# Side-chain swaps in a minibinder against a phage major tail tube protein

The binder covered a mixed surface of strands, loops and short helices on the phage major tail tube protein. Leucine, isoleucine, valine and methionine side chains lay across this surface, interspersed with charged and polar groups. All structures and binding outcomes described here were predicted by computer, and none was measured.

Target sequence: MALPHKLKNMNLFFNGDNWQGKAEEITLPKLTRKLEAYRAGGMNGAAHVDLGLEDDALGMEMTLGGMEAQLYKQWGIAEIDGVPLRFAGAYQRDDTGETIACEVVVRGRLSEIDPGSAKQGDNTQVKCSFKPTYYRLVWNGADLIEIDVINMVEKVDGKDRLAEQRAAIGL

Starting binder sequence: SPEAIILFEFASMILKAMGPEYEPLRPTHDELAAAVEELKADDVEETRERIRRLLEEFKARVNEIRAAQS

Backbone model:
């Protein structure tokens, strides 16, 4: 039985800066499909079809071990492209030593910074949430998934699911 | 087609993620939402054409707002 690839090391790049050792935990974005009833003309009854991503899809969270001024400097940024954030993880099979490099690249806006309670002598944990408009999953250097909400792009394994529809409307 | 509806959902995500400078997009988004509901109930070509026009308008306005921010 092949053992799973488990996360052995990780790094976080926030707005281009290497934040090695600063992130204690990263909750990677969810890929959640919206499945809804859909009726075409002449159909007897509705079918459930994939209508894209749920409203809360692609959200990303991280827990930092300390107060970071650079985090707070990004609060309220208005640009649609937002702040770039890159997770880099090394996942390894314990039985073979095989290692994969997994990267999750997002761009978005901070939606919450929660510094928690201030208590002398306790570990500091700052929780923050992002609302991305760009997501890319890279597996050993190969793009597996790319979602660009602003440009209305959804690629899976290099195949652009929406290219025909964008072309039909001049995008 | 379901892909046109998916493009509308991306438009909705843009508005939900954005600040007040993107509120001028809301009237077009509201028209899009109404047309998408019509399409879900009865998928006809006239509704598809209307959604296409509205998506073109929406994206053009997004591009105008992005250009003004640079």
């Amino acid at each position: 039985m092949a053992l799973p690839h488990k996360l052995k090391n990780m790094n976080l790049f926030f707005n281009g800066d290497n934040w090695q050792g600063k992130a204690e935990e990263i909750t990677l974005p969810k890929l959640t499909r919206k499945l809804e009833a859909y009726r075409a003309g002449g159909m007897n009854g509705a079918a459930h079809v994939d209508l894209g991503l749920e409203d809360d899809a692609l959200g990303m969270e991280m827990t930092l071990g300390g107060m970071e001024a650079q985090l707070y400097k990004q609060w309220g940024i208005a640009e649609i492209d937002g702040v770039p954030l890159r997770f880099a993880g090394a996942y390894q099979r314990d039985d073979t030593g095989e290692t994969i490099a997994c990267e999750v690249v997002v761009r978005g806006r901070l939606s919450e910074i929660d510094p928690g309670s201030a208590k002398q002598g306790d570990n500091t944990q700052v929780k923050c949430s992002f609302k991305p408009t760009y997501y890319r999953l890279v597996w050993n250097g190969a793009d597996l998934i790319e979602i660009d909400v602003i440009n209305m792009v959804e690629k899976v394994d290099g195949k652009d699911r929406l290219a025909e529809q964008r072309a039909a409307i001049g995008l | 087609s379901p892909e046109a509806i998916i493009l509308f959902e991306f438009a909705s995500m843009i508005l939900k993620a954005m600040g007040p400078e993107y509120e001028p997009l809301r009237p077009t988004h509201d028209e899009l939402a109404a047309a998408v509901e019509e399409l879900k109930a009865d998928d006809v070509e006239e509704t598809r054409e209307r959604i296409r026009r509205l998506l073109e308008e929406f994206k053009a306005r997004v591009n105008e707002i992005r250009a003004a921010q640079s």

The binder had 70 residues in three helices. Helix 1 lay along target residues L51, V149, M152 and L162, the end of helix 2 and the following loop met target Y38 and R39, and helix 3 ran from target I169 toward target I80. Each round introduced one or two swaps into the baseline, meaning the best design up to that point, and was judged against it. Swaps always refer to the binder.

## Helix 1 and the tip of helix 3

In round 1, K16E left predicted binding about the same. Binder K16, in helix 1, had formed a salt bridge with target D55, whereas the glutamate put a negative charge beside that aspartate. Replacing attraction with repulsion would normally be costly, so the pair probably contributed little, as is common when water screens the charges. The baseline kept its lysine.

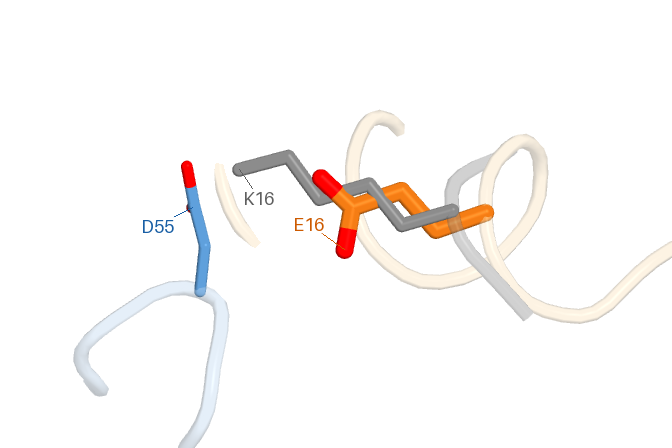
The K16E swap beside target D55, with the old side chain in gray, the new one in orange and the target residue in blue. Throughout, dashed lines are the polar contacts of just the one model drawn; the text goes by what most predictions agree on, which may be fewer bonds.

E3V, in round 2, was computed to be unfavorable. Near the start of helix 1, binder E3 had rested against target L162 and Q165. The valine variant could not be placed reliably on the target, so its contacts offered no explanation. Valine is shorter than glutamate and less suited to the first turn of a helix, and either property may have mattered. The swap was discarded.

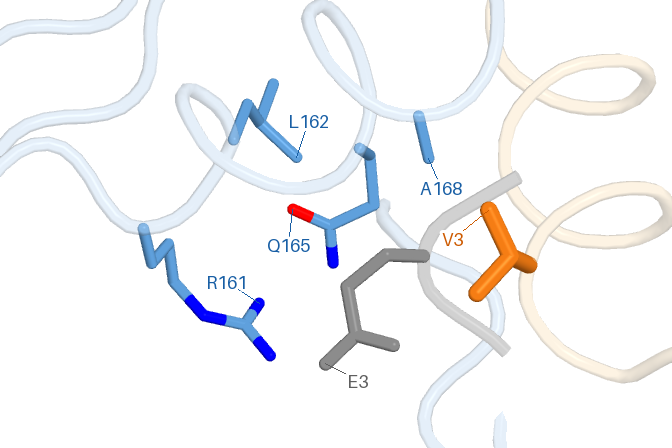
The E3V swap with target R161, L162, Q165 and A168.

Round 3 tested Q69Y, which made no appreciable difference to predicted binding. Binder Q69, at the tip of helix 3, had donated a hydrogen bond to the backbone of target A78, while the tyrosine only grazed target A78 and I80. Elsewhere, binder M18 gained a backbone hydrogen bond to target R109 and contact with target T133, but binder I5 lost target Y38, and binder I6 lost target G52 and L162. These shifts may have offset one another, and the baseline stood.

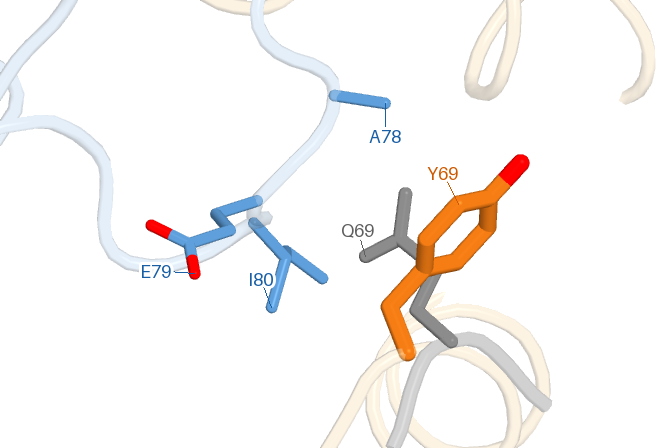
The Q69Y swap near target A78, E79 and I80.

## The loop after helix 2 and the faces of helices 1 and 3

With D43L in round 4, predicted binding was weaker. Binder D43, in the loop after helix 2, had hydrogen-bonded to target Y38 and lain against target Y38 and A40. No dependable bound structure emerged for the variant. A leucine side chain cannot accept a hydrogen bond, and it may also have supported the loop's shape less well than aspartate. The swap was not kept.

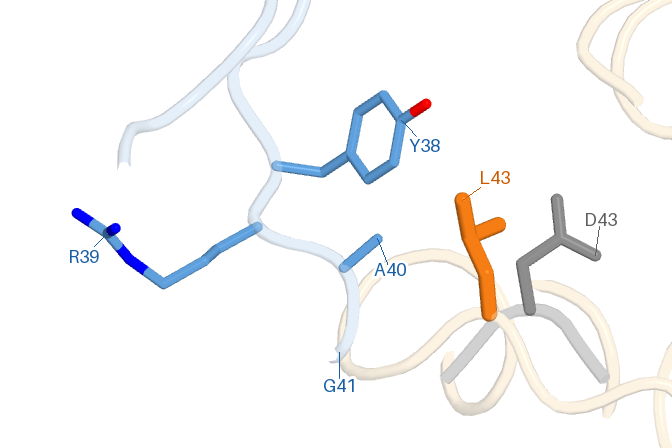
The D43L swap with target Y38, R39, A40 and G41.

Round 5 combined D43Q with L55Y, and the pair was predicted to destabilize the complex. In the baseline, binder D43 bonded to target Y38, and binder L55, in helix 3, touched target I169. The variant's position on the target was uncertain. Glutamine is polar but longer than aspartate and uncharged, while tyrosine is much bulkier than leucine. Either change could have been responsible, and both were dropped.

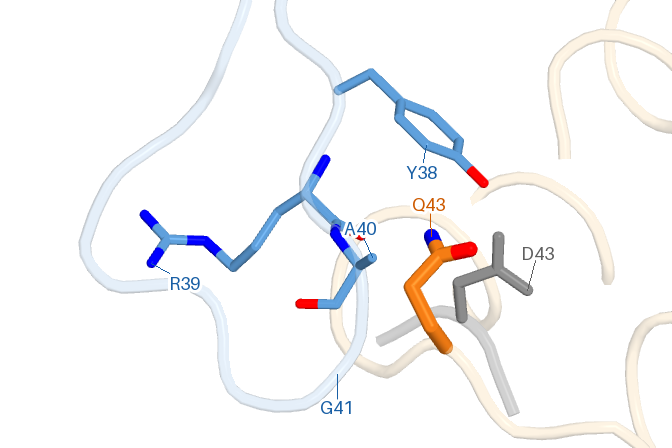
The D43Q swap, with the variant laid onto the earlier design's pose, beside target Y38, R39, A40 and G41.

The round 6 variant, carrying M13F and E56I, was predicted to bind about as tightly as the baseline. In helix 1, binder F13 retained the methionine's contacts with target L58 and V149 but not with target L53. In helix 3, binder I56 lay against target L171, where the glutamate had met target I169. Binder L7 traded target L162 for I169, binder E9 reached target L51, and binder K16 came close to the like charge of target K34. Binder I6 and M18 lost target G52 and I80, respectively. The more hydrophobic side chains appeared to redistribute contacts without net benefit, and neither was retained.

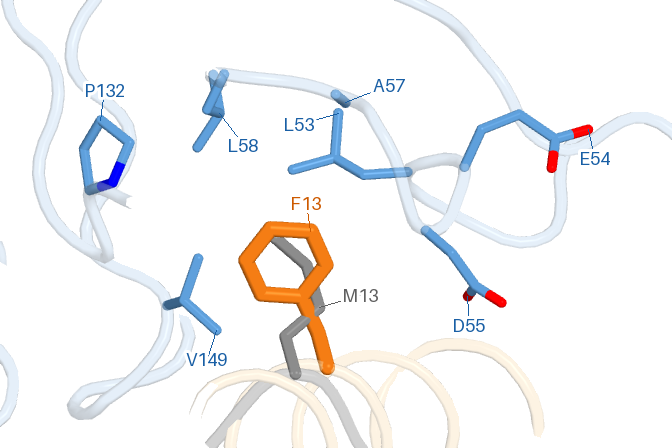
The M13F swap among target residues including L53, L58, P132 and V149.

A11S and L55F, made together in round 7, were computed to be unfavorable. Binder A11, in helix 1, had made only glancing contact with target M152, and binder L55 had leaned on target I169. No reliable complex was obtained for comparison. Serine adds polarity and favors helices less than alanine does, while the rigid phenylalanine ring may have fitted poorly in the leucine's place. The two effects could not be separated, and the baseline was unchanged.

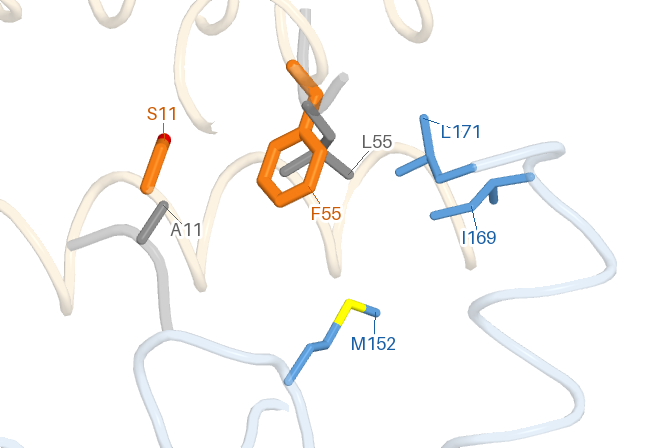
The L55F and A11S swaps with target M152, I169 and L171.

In round 8, E56R was predicted to stabilize the complex. Like the glutamate, binder R56 lay against target I169, but it also formed a hydrogen bond to that residue's backbone. Arginine can pack with its long stem while donating a hydrogen bond to a backbone carbonyl, which a charged glutamate cannot do. Its positive charge may also have suited the nearby end of the target chain. E56R entered the baseline.

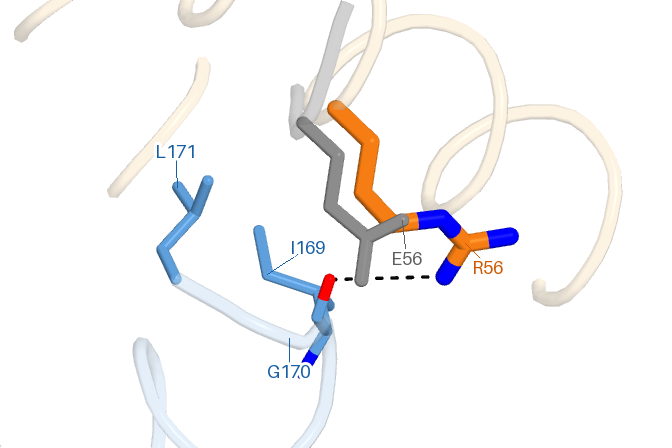
The E56R swap beside target I169, G170 and L171.

Predicted binding was far weaker with L55W in round 9. Binder L55 had been in contact with target I169, and the tryptophan variant had no trustworthy placement on the target. This swap stood alone, so the loss could be assigned to position 55. Together with the tyrosine and phenylalanine variants, it suggested that an aromatic ring here crowded either the interface or the binder's own helices. Leucine was retained.

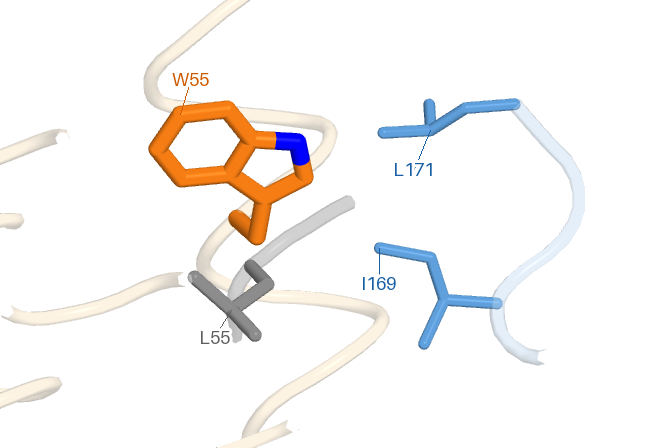
The L55W swap near target I169 and L171.

## Polar positions around the rim

Q69E, in round 10, was computed to be essentially neutral. In the current baseline, binder Q69 only brushed target A78 and I80, and the glutamate did the same. With so little contact, the added charge apparently had nothing to act on, in keeping with the earlier tolerance of tyrosine. The swap was not carried forward.

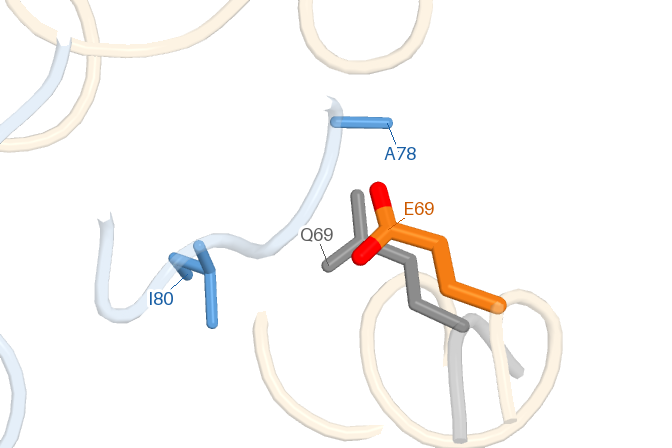
The Q69E swap with target A78 and I80.

Round 11 paired E3T with K40D, and this variant was predicted to bind more weakly. Binder T3 preserved the glutamate's contact with target Q165. Binder K40, at the end of helix 2, had made a salt bridge with target E36 and a backbone-to-backbone hydrogen bond with target R39, whereas D40 made no persistent contact with the target. The contacts pointed to the charge reversal as the likelier cause. However, threonine is branched near the backbone like the valine of round 2, so E3T may have contributed. Neither swap was kept.

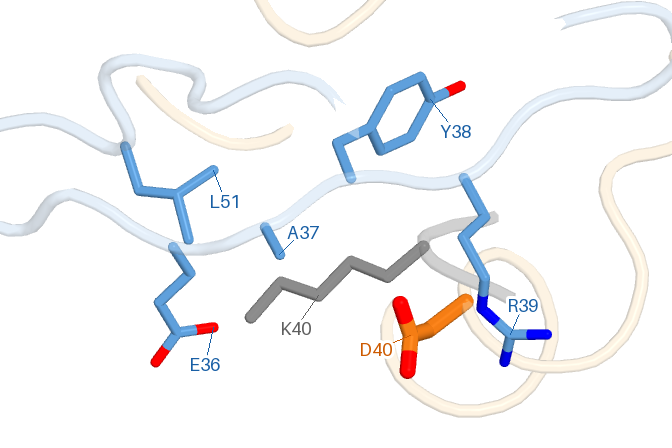
The K40D swap near target E36, Y38, R39 and L51.

## Along helix 1 and at the far end of helix 3

A4L, in round 12, was computed to be favorable. Binder A4, early in helix 1, had made no lasting contact with the target. The leucine reached target Q165, and neighboring binder E3 regained contact with target L162. Leucine suits a helix, and its greater length probably let it cover surface that alanine left open. A4L joined E56R in the baseline.

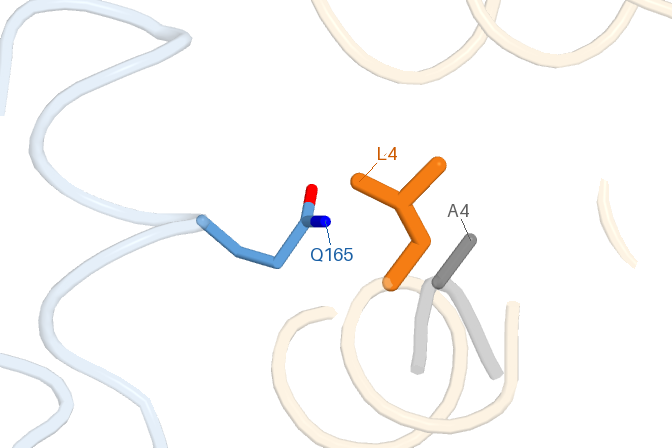
The A4L swap beside target Q165.

In round 13, R66A left predicted binding largely unchanged. Binder R66, late in helix 3, had formed a salt bridge with target D81 and lain against target I150, while the alanine touched target I80 instead. Binder I6 gained contact with target R161, and binder Q69 lost a hydrogen bond to the backbone of target A78, a bond that came and went between baselines. As in round 1, a modelled salt bridge appeared dispensable. The baseline kept its arginine.

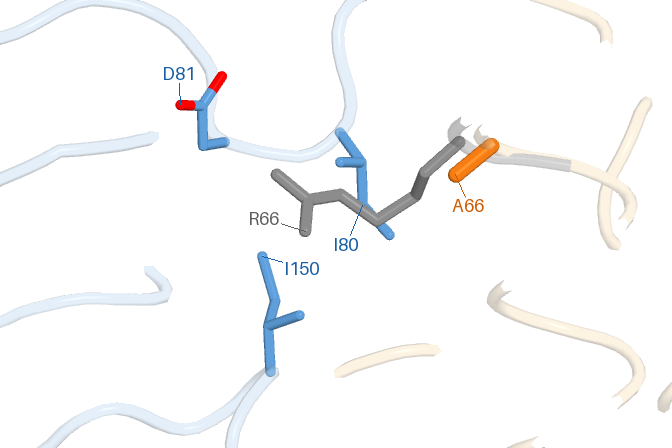
The R66A swap with target I80, D81 and I150.

The L4I variant of round 14 was predicted to bind much like the baseline. Binder L4 had sat against target Q165, whereas the isoleucine only skimmed it. The contacts did not explain why this looser fit carried no clear cost. Leucine stayed at position 4.

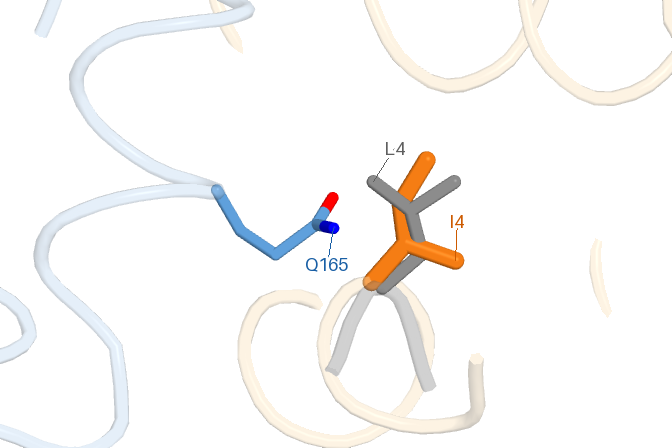
The L4I swap next to target Q165.

Predicted binding was stronger with L7F in round 15. Binder L7, in helix 1, had contacted target M152, L162 and Q165, and the phenylalanine kept these while extending to target R166, I169 and L171. Binder L4 also reached target I169, binder R56 met target G170, and binder K59 met target N151. In exchange, binder E3 lost target L162 and binder L55 lost target I169. The ring seemed to fill a largely hydrophobic hollow that leucine had occupied only in part. L7F was added to the baseline.

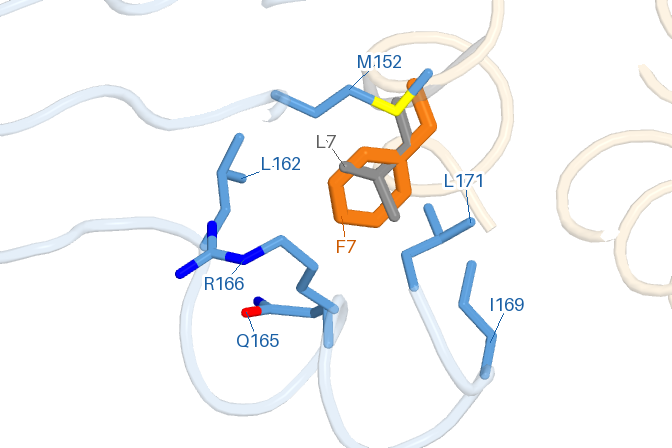
The L7F swap among target M152, L162, Q165, R166, I169 and L171.

Round 16 introduced E9N and M18G, and the variant was predicted to bind more tightly. Binder E9, in helix 1, had lain against target K34 and formed a salt bridge with it, but also sat near the like charge of target D55. The asparagine instead hydrogen-bonded to the backbone of target L51. In the loop after helix 1, binder G18 made only slight contact with target I80 and R109, as the methionine had. Binder F10 lost target I147, and binder K59 lost target N151. Relief of repulsion and the new hydrogen bond offered a plausible explanation, although glycine may also have eased the turn, and neither swap was tested alone. Both were kept.

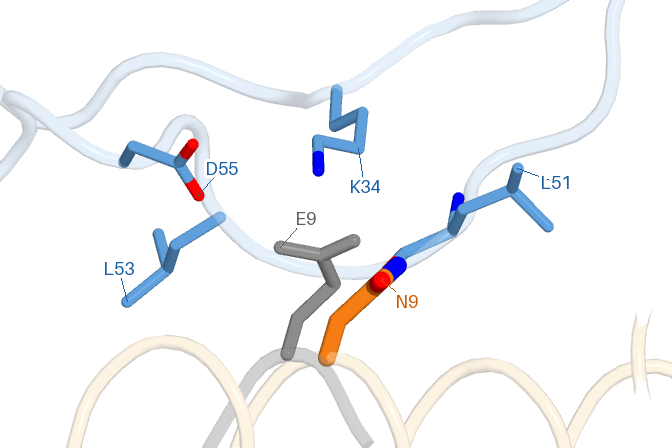
The E9N swap with target K34, L51, L53 and D55.

## The interface as a whole

The best design overall carried A4L, L7F, E9N, M18G and E56R, and its predicted binding was far stronger than that of the starting binder. Its interface was modelled with confidence.

Final binder sequence: SPELIIFFNFASMILKAGGPEYEPLRPTHDELAAAVEELKADDVEETRERIRRLLREFKARVNEIRAAQS

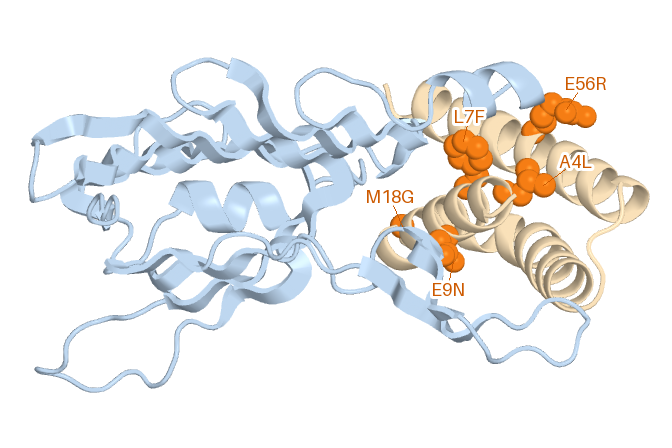
The whole final complex, with the target in pale blue, the binder in pale orange and the side chains that differ from the start as orange spheres.

The predictions favored a hydrophobic face on binder helix 1, with phenylalanine at position 7 reaching among target M152, L162, I169 and L171, and leucine or isoleucine at position 4. Binder I5, I6, F10, M13 and I14 continued this face over target L51, L53, V149 and I150, although none was varied alone. Polar side chains were favored where they could bond to the target backbone: arginine at binder position 56 and, in combination with glycine at 18, asparagine at 9.

The predictions also favored keeping binder E3, D43 and L55, even though the latter two were not among the final interface contacts, and probably binder K40 opposite target E36. Binder positions 16, 66 and 69 tolerated the swaps tried. The changes to avoid were aromatic bulk at binder position 55, especially tryptophan, along with valine at 3, leucine at 43 and, less certainly, a negative charge at 40.